The target is a PIN domain-containing protein.

Target sequence: MSGTLVLDCEGMSGLVRRSPDITEWLAAAEAEDVRVVISSVTLVEARDPKVNQARFDYAVSRVNVIPPTEAIARRASRLLAGAGLHGHKYALDAIVAATALASPAPATVLTSDPEDLLMLCGPGVRIVKV

Starting antibody Fv, with heavy chain (HC) and light chain (LC) each numbered sequentially: VH: EVQLVQSGAEVKKPGESLKISCKGSGYTSTLDLIGWVRQMPGKGLEWMGIILIPTSNARYSPSFQGQVTISADKSITTAYLQWSSLKASDTAMYYCARVNTESSVFDFDLWGQGTLVTVSS VL: DIVMTQTPLSSPVTLGQPASISCRSSQSLFFLPILTFLSWLQQRPGQPPRLLIYEASNRASGVPDRFSGSGAGTDFTLKISRVEAEDVGVYYCMQDLGYPFTFGGGTKVEIK

Structure prediction before any mutation:
């Protein structure tokens, strides 16, 4: 199976903590050679100061980090406007949504709060609650 | 009680326009993802498209792209299905259905009662 | 488009006896063998469809335990362990892995 699995901040934090749900998703993606992606802004948002650097770096090594290009950032801005959401509160979610929409299809986002991502991505991206 | 209430049955002539509605009520959530399904007389189910009501972001089955318009009015939690020019072949039962947004799959766990559209000269 | 093929087209059953309905998809409905994008719907005469089973095997709220779903990949089965009069109707499988969403052609369950 081809396609892209995108982690939001909660998904990445779960990978770092080795939560059972995220671990299962990651193992399945690796077994099926599905690309696992985060936005680089998630590196900032997901950092827990109580987790040592080596453990965090190992988790990051298991995913593909995508920078928010100007194209992604402009799309994130348009997604916020279309959803009626304030940028200062939802900017990171919007960047994740724009990253997913720019990823090779089919794209799936793992999140603990699917409502915000559904508002931003629309029905064109599969949103999975974890 | 959570339910989807559709507008009443319609009898139309070919070439006329039509807009039917699907209104959600009894919700505790404001997030509504509504699909439209056609059932021609004596036939099975056909998915027509889906809309996220709060954003009006819609996606169509290729078979219905350009044939109908799916729209929404979030102020009254209502989705619409409309034709600019009806054909006799549009005679069918039309259902709306809501996706359970707490699920990781598109399970349509709530269905409207249906709107019968009859198009004949 | 993912083609969904149901068999049989009609299943006349004696009251209290089991019924079994098959659905086959033109491609796997697994996503990362974690989620299965297959649902079963029931449409009683004169009524809208009703969700019976989601993710191949999970009963929807209020669905009696005589209904069970099974299967994997491309081959799926809905079973009714003991058919009751209220089970008369048409049963559809549906895939929601990819757009457009598609349904099987339906299986009519009726009492003989």
């Amino acid at each position: 199976m081809s396609g892209t699995l995108v982690l939001d901040c909660e998904g990445m934090s779960g990978l770092v903590r080795r939560s059972p749900d995220i671990t299962e998703w990651l193992a399945a993606a690796e077994a099926e050679d599905v690309r696992v992606v985060i936005s680089s802004v998630t590196l900032v948002e997901a950092r827990d100061p109580k987790v040592n650097q080596a453990r965090f770096d190992y988790a990051v090594s298991r995913v593909n980090v995508i920078p928010p290009t100007e194209a992604i950032a402009r799309r994130a801005s348009r997604l916020l406007a279309g959803a009626g959401l304030h940028g200062h509160k939802y900017a990171l979610d919007a960047i994740v949504a724009a990253t997913a929409l720019a990823s090779p299809a089919p794209a799936t986002v793992l999140t603990s709060d699917p409502e915000d991502l559904l508002m931003l991505c629309g029905p064109g991206v599969r949103i999975v609650k974890v | 009680e959570v339910q989807l209430v559709q507008s009443g049955a319609e009898v139309k002539k070919p070439g006329e326009s039509l807009k039917i509605s699907c209104k959600g009520s009894g919700y505790t959530s404001t997030l509504d993802l509504i699909g439209w399904v056609r059932q021609m007389p004596g036939k099975g189910l056909e998915w027509m498209g889906i809309i996220l009501i709060p954003t009006s972001n819609a996606r169509y089955s290729p078979s219905f792209q350009g044939q109908v318009t799916i729209s929404a009015d979030k102020s009254i939690t209502t989705a619409y299905l409309q034709w600019s020019s009806l054909k006799a072949s549009d005679t069918a039962m039309y259902y709306c259905a809501r996706v359970n947004t707490e699920s990781s799959v598109f399970d349509f766990d709530l269905w409207g009662q249906g709107t019968l559209v009859t198009v004949s000269s | 488009d993912i083609v969904m093929t149901q068999t049989p087209l009609s299943s006349p059953v004696t009251l209290g006896q089991p019924a079994s309905i098959s659905c086959r998809s033109s491609q796997s409905l697994f996503f990362l063998p974690i989620l299965t994008f297959l649902s079963w719907l029931q449409q009683r005469p004169g009524q809208p469809p009703r969700l019976l089973i989601y993710e191949a095997s999970n009963r929807a709220s209020g669905v009696p335990d005589r209904f069970s779903g099974s299967g994997a990949g491309t081959d799926f089965t809905l079973k009714i362990s003991r058919v009751e009069a209220e089970d008369v109707g048409v049963y559809y499988c549906m895939q929601d892995l990819g757009y457009p969403f598609t349904f099987g052609g339906g299986t009519k369950v009726e009492i003989k």

Every complex described here is a computed model, and every binding outcome is a prediction rather than a measurement.

## Variant 1

Q: HC Ser104 rests against target Val128, while HC Phe106 and LC Gly98 only graze target Arg126. What happens with HC S104P, HC F106W and LC G98L?

A: Predicted affinity increases, and this becomes the running best. HC Pro104 stays on target Val128, HC Trp106 lies against target Pro123 and Arg126, and LC Leu98 reaches target Met1, Ala105 and Pro106. The extra nonpolar contact probably outweighs a lost backbone hydrogen bond from LC Leu97 to target Arg126, though no single mutation can take the credit.

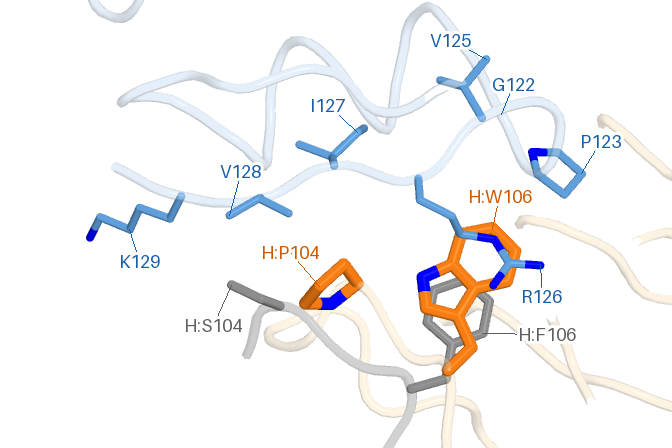
HC S104P and F106W near target Pro123, Arg126 and Val128, with old side chains gray, new ones orange and target residues blue. In every panel, a dashed line is a polar contact in that particular model; only those that persist from model to model count as bonds in the text.

## Variant 2

Q: LC Tyr99 touches target Pro123 and hydrogen bonds to its backbone, and LC Phe101 brushes target Arg126. How do LC Y99W and F101H fare?

A: The pair underperforms in silico and is dropped. LC Trp99 finds no stable contact with the target, and LC His101 remains peripheral. The bulkier indole may not fit where tyrosine sits.

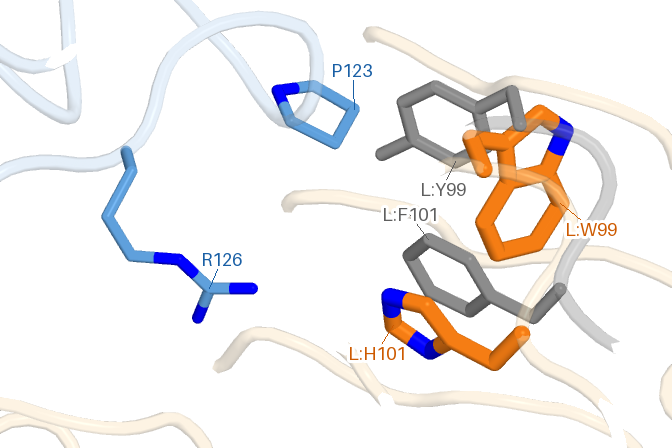
LC Y99W and F101H beside target Pro123 and Arg126.

## Variant 3

Q: HC Ile50 sits against target Pro123, which HC Leu33 just reaches. What do HC L33V and I50D do?

A: They are strongly disfavored by the calculation. Both new residues only skim target Pro123. HC Arg59 gains a hydrogen bond to that proline's backbone, but LC Tyr99 loses both its bond and its packing there. Placing a carboxylate beside a nonpolar ring, where it has less access to water, is a likely cost.

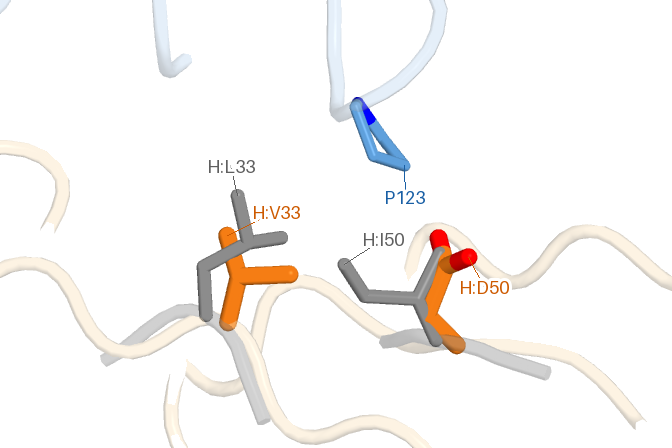
HC L33V and I50D around target Pro123.

## Variant 4

Q: LC Asp96 forms a salt bridge and a backbone hydrogen bond with target Arg126. What is the effect of LC D96T alone?

A: It is computed to be favorable and joins the running best. LC Thr96 keeps the backbone bond without the salt bridge, and HC Trp106 gains contact with target Val125. The charge pair seems dispensable, perhaps because its attraction does not repay the cost of stripping water from aspartate.

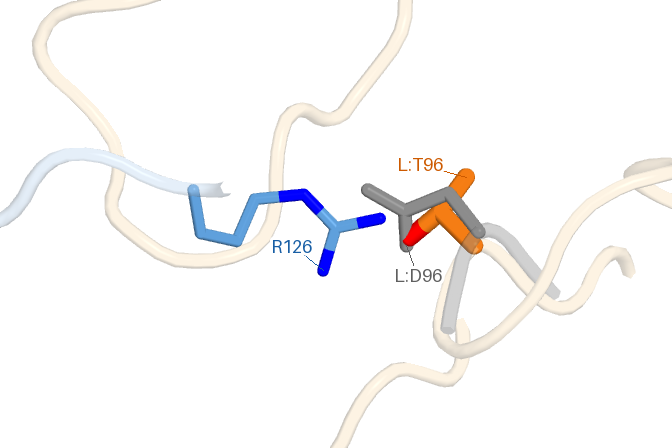
LC D96T next to target Arg126.

## Variant 5

Q: HC Trp106 covers target Pro123, Val125 and Arg126, and LC Leu97 meets target Pro106. What about HC W106R with LC L97W?

A: Predicted affinity decreases, so neither is kept. HC Arg106 trades the ring's packing for hydrogen bonds to the backbone of target Pro123 and Val125. LC Trp97 touches target Pro106 and Arg126 and makes a backbone bond to the latter, while LC Thr96 loses its own. The new polar contacts may not make up for the missing aromatic surface at HC 106.

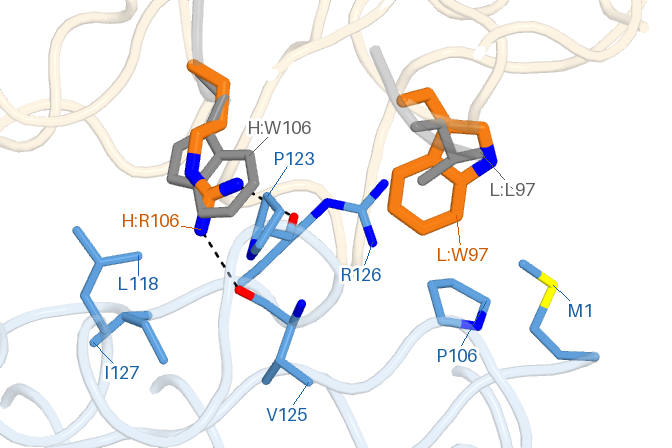
HC W106R and LC L97W with target Pro106, Pro123, Val125 and Arg126.

## Variant 6

Q: HC Thr55 contacts target Ala83 and Met119. LC Leu32 nestles among target Trp25, Ala28, Ala29, Glu32 and Val34, and LC Tyr99 holds target Pro123. How do HC T55W, LC L32I and LC Y99M compare with the running best?

A: The variant is far inferior by the score. HC Trp55 adds a hydrogen bond to the backbone of target Ala83. However, LC Ile32 gives up target Glu32 and Val34 while gaining Leu5, and LC Met99 touches target Pro123 without a hydrogen bond. Altered branching at LC 32 and the missing ring at LC 99 are both plausible causes.

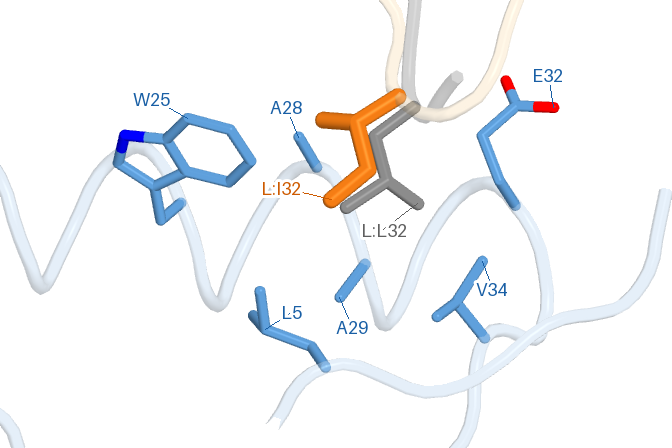
LC L32I among target Leu5, Trp25, Ala28, Ala29, Glu32 and Val34.

## Variant 7

Q: HC Leu33 and Arg59 lie at the fringe of target Pro123, with the arginine also near target Gly124. What follows from HC L33I and R59T?

A: The pair is computed to be unfavorable. HC Ile33 grazes target Leu118, and HC Thr59 grazes target Pro123. Neighboring contacts shift, with HC Trp106 exchanging target Val125 for Leu118, but these changes do not clearly explain the result.

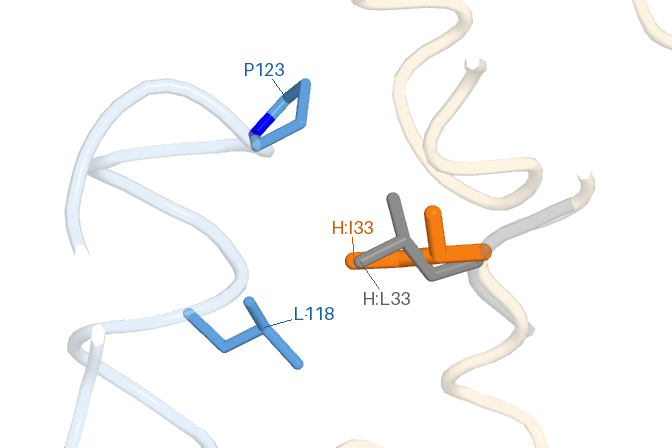
HC L33I near target Leu118 and Pro123.

## Variant 8

Q: LC Ile34 lies on target Trp25 and Ala28, and LC Phe37 leans on target Arg126. Where do LC I34F and F37Y lead?

A: The variant outperforms the running best in silico and replaces it. LC Phe34 contacts Ala28 and Ala31 on the target helix and makes a backbone hydrogen bond to target Glu32. LC Tyr37 has little contact with target Arg126, but HC Pro104 now touches that residue and forms a backbone bond with it. The benefit may come from a better seating of both loops.

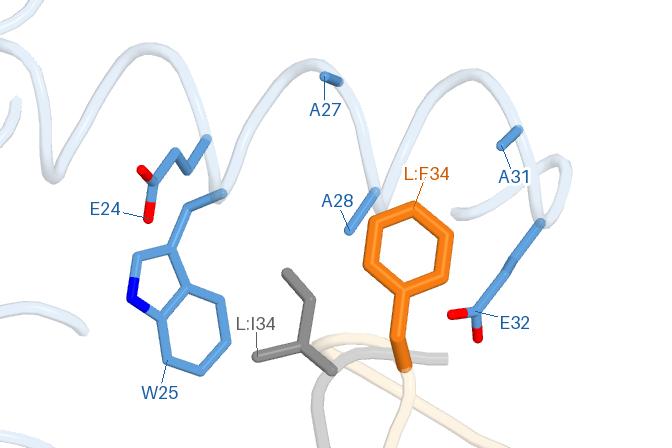
LC I34F along target Trp25, Ala28, Ala31 and Glu32.

## Variant 9

Q: HC Pro54 touches target Met119, and HC Pro104 touches target Arg126 and Val128. What changes with HC P54A and P104A?

A: Predicted affinity is essentially unchanged, and the running best keeps its prolines. Both alanines shed packing, but HC Ala104 retains the backbone hydrogen bond to target Arg126. That bond may matter more than either proline ring.

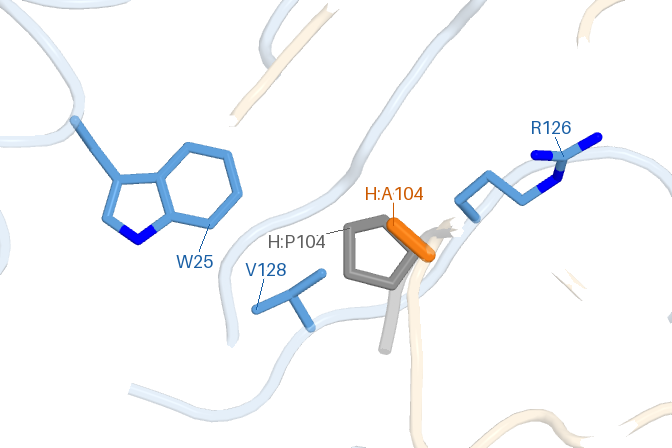
HC P104A with target Trp25, Arg126 and Val128.

## Variant 10

Q: LC Phe30 rests on target Glu32, and LC Phe31 on target Gly3, Val34 and Pro106. How does the calculation treat LC F30T and F31W?

A: The pair is favored by the calculation and is carried forward. LC Thr30 mostly releases target Glu32. LC Trp31 keeps the phenylalanine's contacts, adds target Thr4, Ala107 and Thr108, and hydrogen bonds to the backbone of target Ser2. The indole's larger face and NH donor offer a likely explanation, although the mutation is not tested alone.

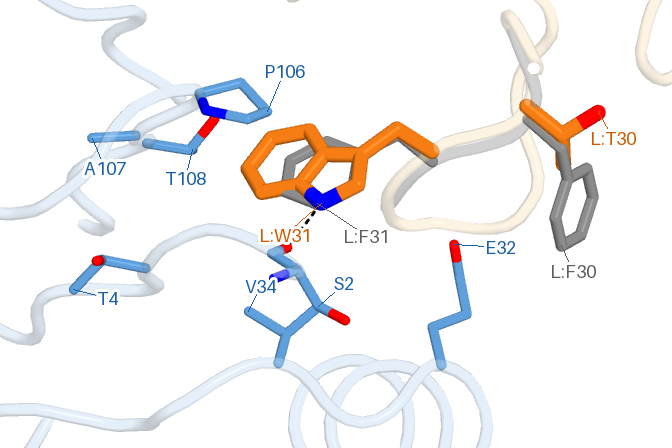
LC F30T and F31W with target Ser2, Thr4, Glu32, Val34, Pro106 and Thr108.

## Variant 11

Q: HC Pro104 contacts target Arg126 and Val128, with a backbone bond to the arginine, and LC Pro33 meets target Trp25. What do HC P104W and LC P33I bring?

A: The variant is inferior by the score. HC Trp104 reaches target Trp25 and Val128 but loses the bond to Arg126. LC Ile33 gains packing and a backbone bond at target Glu32, while LC Leu32 loses packing against target Leu5 and Glu32. Since alanine at HC 104 keeps the backbone bond and is tolerated, tryptophan may be too large to preserve that geometry.

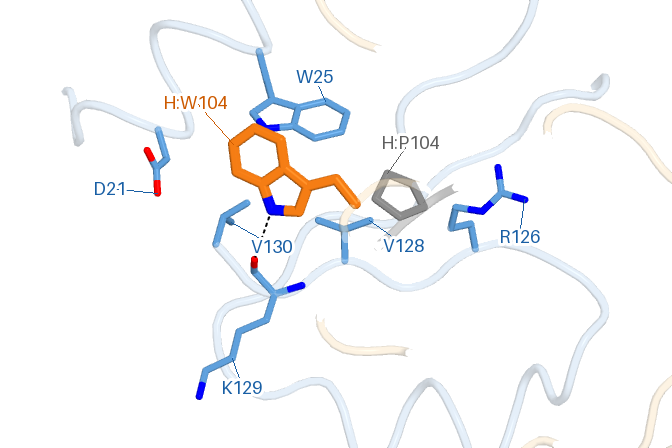
HC P104W near target Trp25, Arg126 and Val128.

## Variant 12

Q: In the running best, HC Leu33 touches target Pro123, HC Asn57 touches target Gly122 and Pro123, and LC Phe34 lies along target Ala28, Ala31 and Glu32. What happens with HC L33G, HC N57T and LC F34M?

A: Predicted affinity decreases sharply. The model yields no reliable binding arrangement, so new contacts cannot be assigned. Disturbing two patches at once may remove too much support.

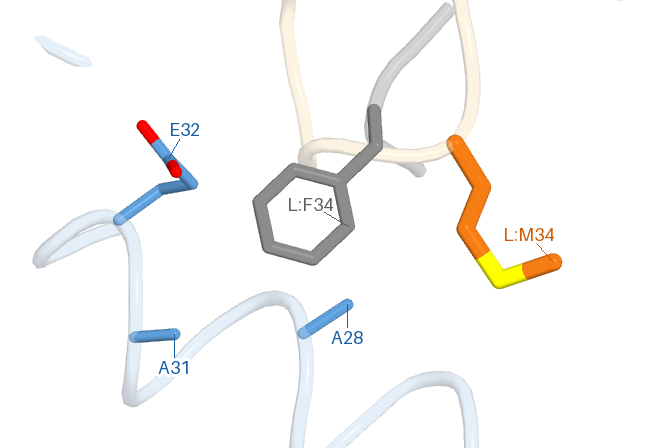
LC F34M with target Ala28, Ala31 and Glu32.

## Variant 13

Q: HC Trp106 spans target Pro123, Val125 and Arg126, LC Pro33 touches target Trp25, and LC Tyr99 bonds to the backbone of target Pro123. How do HC W106Y, LC P33G and LC Y99F fare?

A: The variant is about level in silico, so the running best stands. HC Tyr106 lies against target Arg126 and hydrogen bonds to the backbone of target Pro123. LC Phe99 contacts target Pro123 and Gly124 without a hydrogen bond. LC Gly33 touches little, but LC Phe34 and Leu35 take over at target Trp25. These aromatic swaps appear tolerable, though gains and losses could be cancelling.

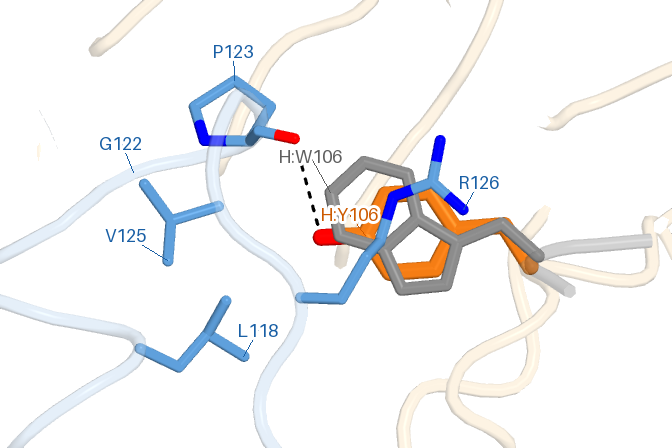
HC W106Y beside target Pro123, Val125 and Arg126.

## Variant 14

Q: HC Ile50 makes a nonpolar contact with target Pro123. What does HC I50R do on its own?

A: It is computed to be highly unfavorable, and the binder can no longer be placed on the target with confidence. Together with the variant containing HC I50D, this suggests that the position needs a compact hydrophobic side chain and accommodates neither charge.

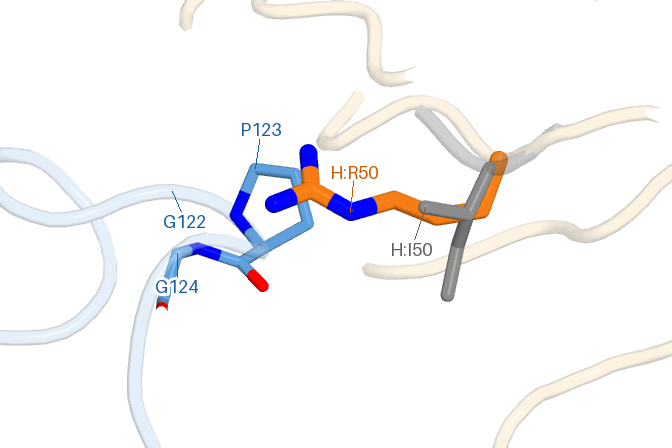
HC I50R, laid onto the earlier design's pose, with target Gly122, Pro123 and Gly124.

## Variant 15

Q: HC Leu33 meets target Pro123, and LC Pro33 meets target Trp25. LC Leu32 sits among target Leu5, Trp25, Ala28, Ala29, Glu32 and Val34. What comes of HC L33W, LC L32Y and LC P33H?

A: The variant underperforms in silico by a wide margin. HC Trp33 contacts target Gly122 and Pro123, but HC Leu52 loses target Leu118 and Gly122. LC Tyr32 loses its packing and backbone bond at target Glu32, which now hydrogen bonds with LC His33. The larger rings may crowd sites that leucine already fills.

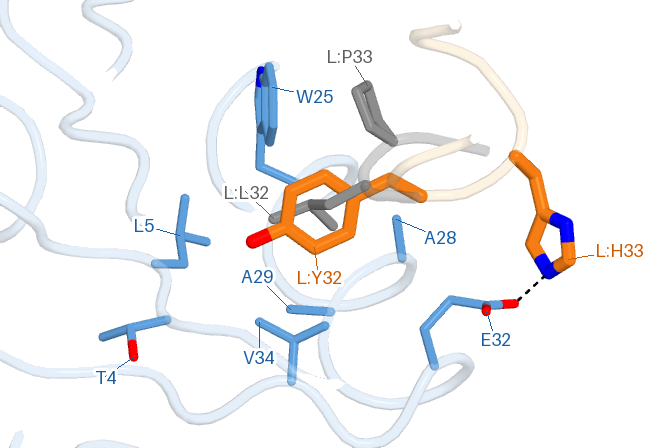
LC L32Y and P33H with target Leu5, Trp25, Ala28, Glu32 and Val34.

## Variant 16

Q: HC Trp106 covers target Pro123, Val125 and Arg126, while LC Trp31 contacts the target's N-terminal segment, Val34 and Pro106 through Thr108. What is the result of HC W106I and LC W31I?

A: The pair is heavily disfavored by the calculation, and the binder adopts a different pose. HC Ile106 only brushes target Leu118, and LC Ile31 lands on target Trp25 and Arg126. Isoleucine probably lacks the broad, flat surface that holds the earlier arrangement, though the two effects cannot be separated.

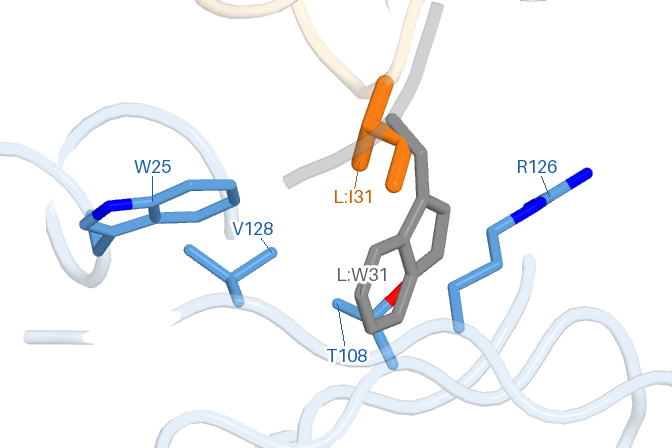
LC W31I, with the old binder laid onto the new pose, near target Trp25, Thr108, Arg126 and Val128.

## Variant 17

Q: HC Leu52 touches target Leu118 and Gly122, and LC Trp31 bonds to the backbone of target Ser2 within its broad patch. What about HC L52I with LC W31Y?

A: Predicted affinity decreases greatly. HC Ile52 keeps leucine's contacts and adds target Pro123. LC Tyr31 touches target Met1, Val34 and Pro106 and bonds to that proline's backbone, but no longer engages target Ser2 through Thr4, Ala107 or Thr108. This smaller footprint is a likely cause, although HC L52I may contribute.

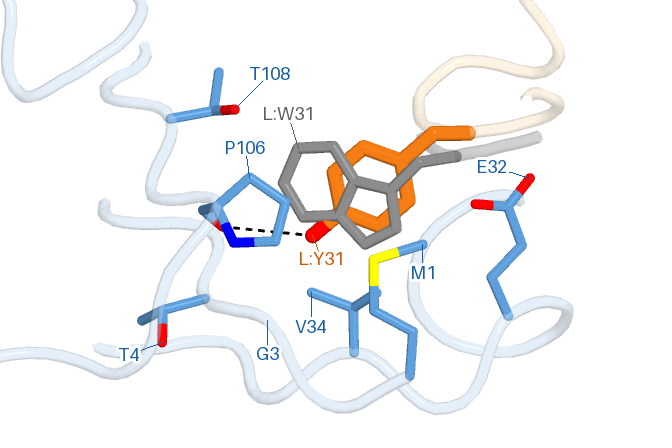
LC W31Y with target Met1, Gly3, Thr4, Val34, Pro106 and Thr108.

## What the predictions favor

The overall best is variant 10, whose predicted affinity is far above that of the start and whose interface is modeled with confidence. It carries HC S104P and F106W, plus LC F30T, F31W, I34F, F37Y, D96T and G98L.

Final sequence: VH: EVQLVQSGAEVKKPGESLKISCKGSGYTSTLDLIGWVRQMPGKGLEWMGIILIPTSNARYSPSFQGQVTISADKSITTAYLQWSSLKASDTAMYYCARVNTESPVWDFDLWGQGTLVTVSS VL: DIVMTQTPLSSPVTLGQPASISCRSSQSLTWLPFLTYLSWLQQRPGQPPRLLIYEASNRASGVPDRFSGSGAGTDFTLKISRVEAEDVGVYYCMQTLLYPFTFGGGTKVEIK

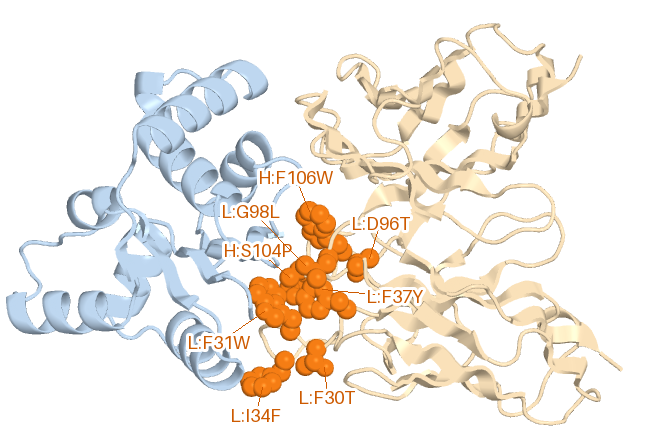
The whole final complex, with the target pale blue, the binder pale orange and side chains that differ from the start as orange spheres.

Around target Pro123, the predictions favor a nonpolar enclosure: leucine at HC 33, isoleucine at HC 50, and aromatic rings at HC 106 (tryptophan or possibly tyrosine) and LC 99 (tyrosine or possibly phenylalanine). HC Leu31, Leu52 and Thr55 extend this surface onto target Leu118 and Met119.

At target Arg126, they favor backbone hydrogen bonds from small, neutral residues: threonine at LC 96 and proline or alanine at HC 104. A salt bridge from LC 96 is unnecessary.

In the first LC binding loop, they favor tryptophan at LC 31, spanning the target's N-terminal segment and Pro106 through Thr108, with LC Leu32 and Phe34 against the target helix around Ala28. LC Leu97 and Leu98 add nonpolar cover at target Pro106.

They argue most directly against charge at HC 50. With less certainty, because the mutations come in groups, they also disfavor shrinking LC Trp31, replacing HC Leu33 or LC Leu32, removing the rings at HC 106 or LC 99, and putting tryptophan at HC 104 or LC 99.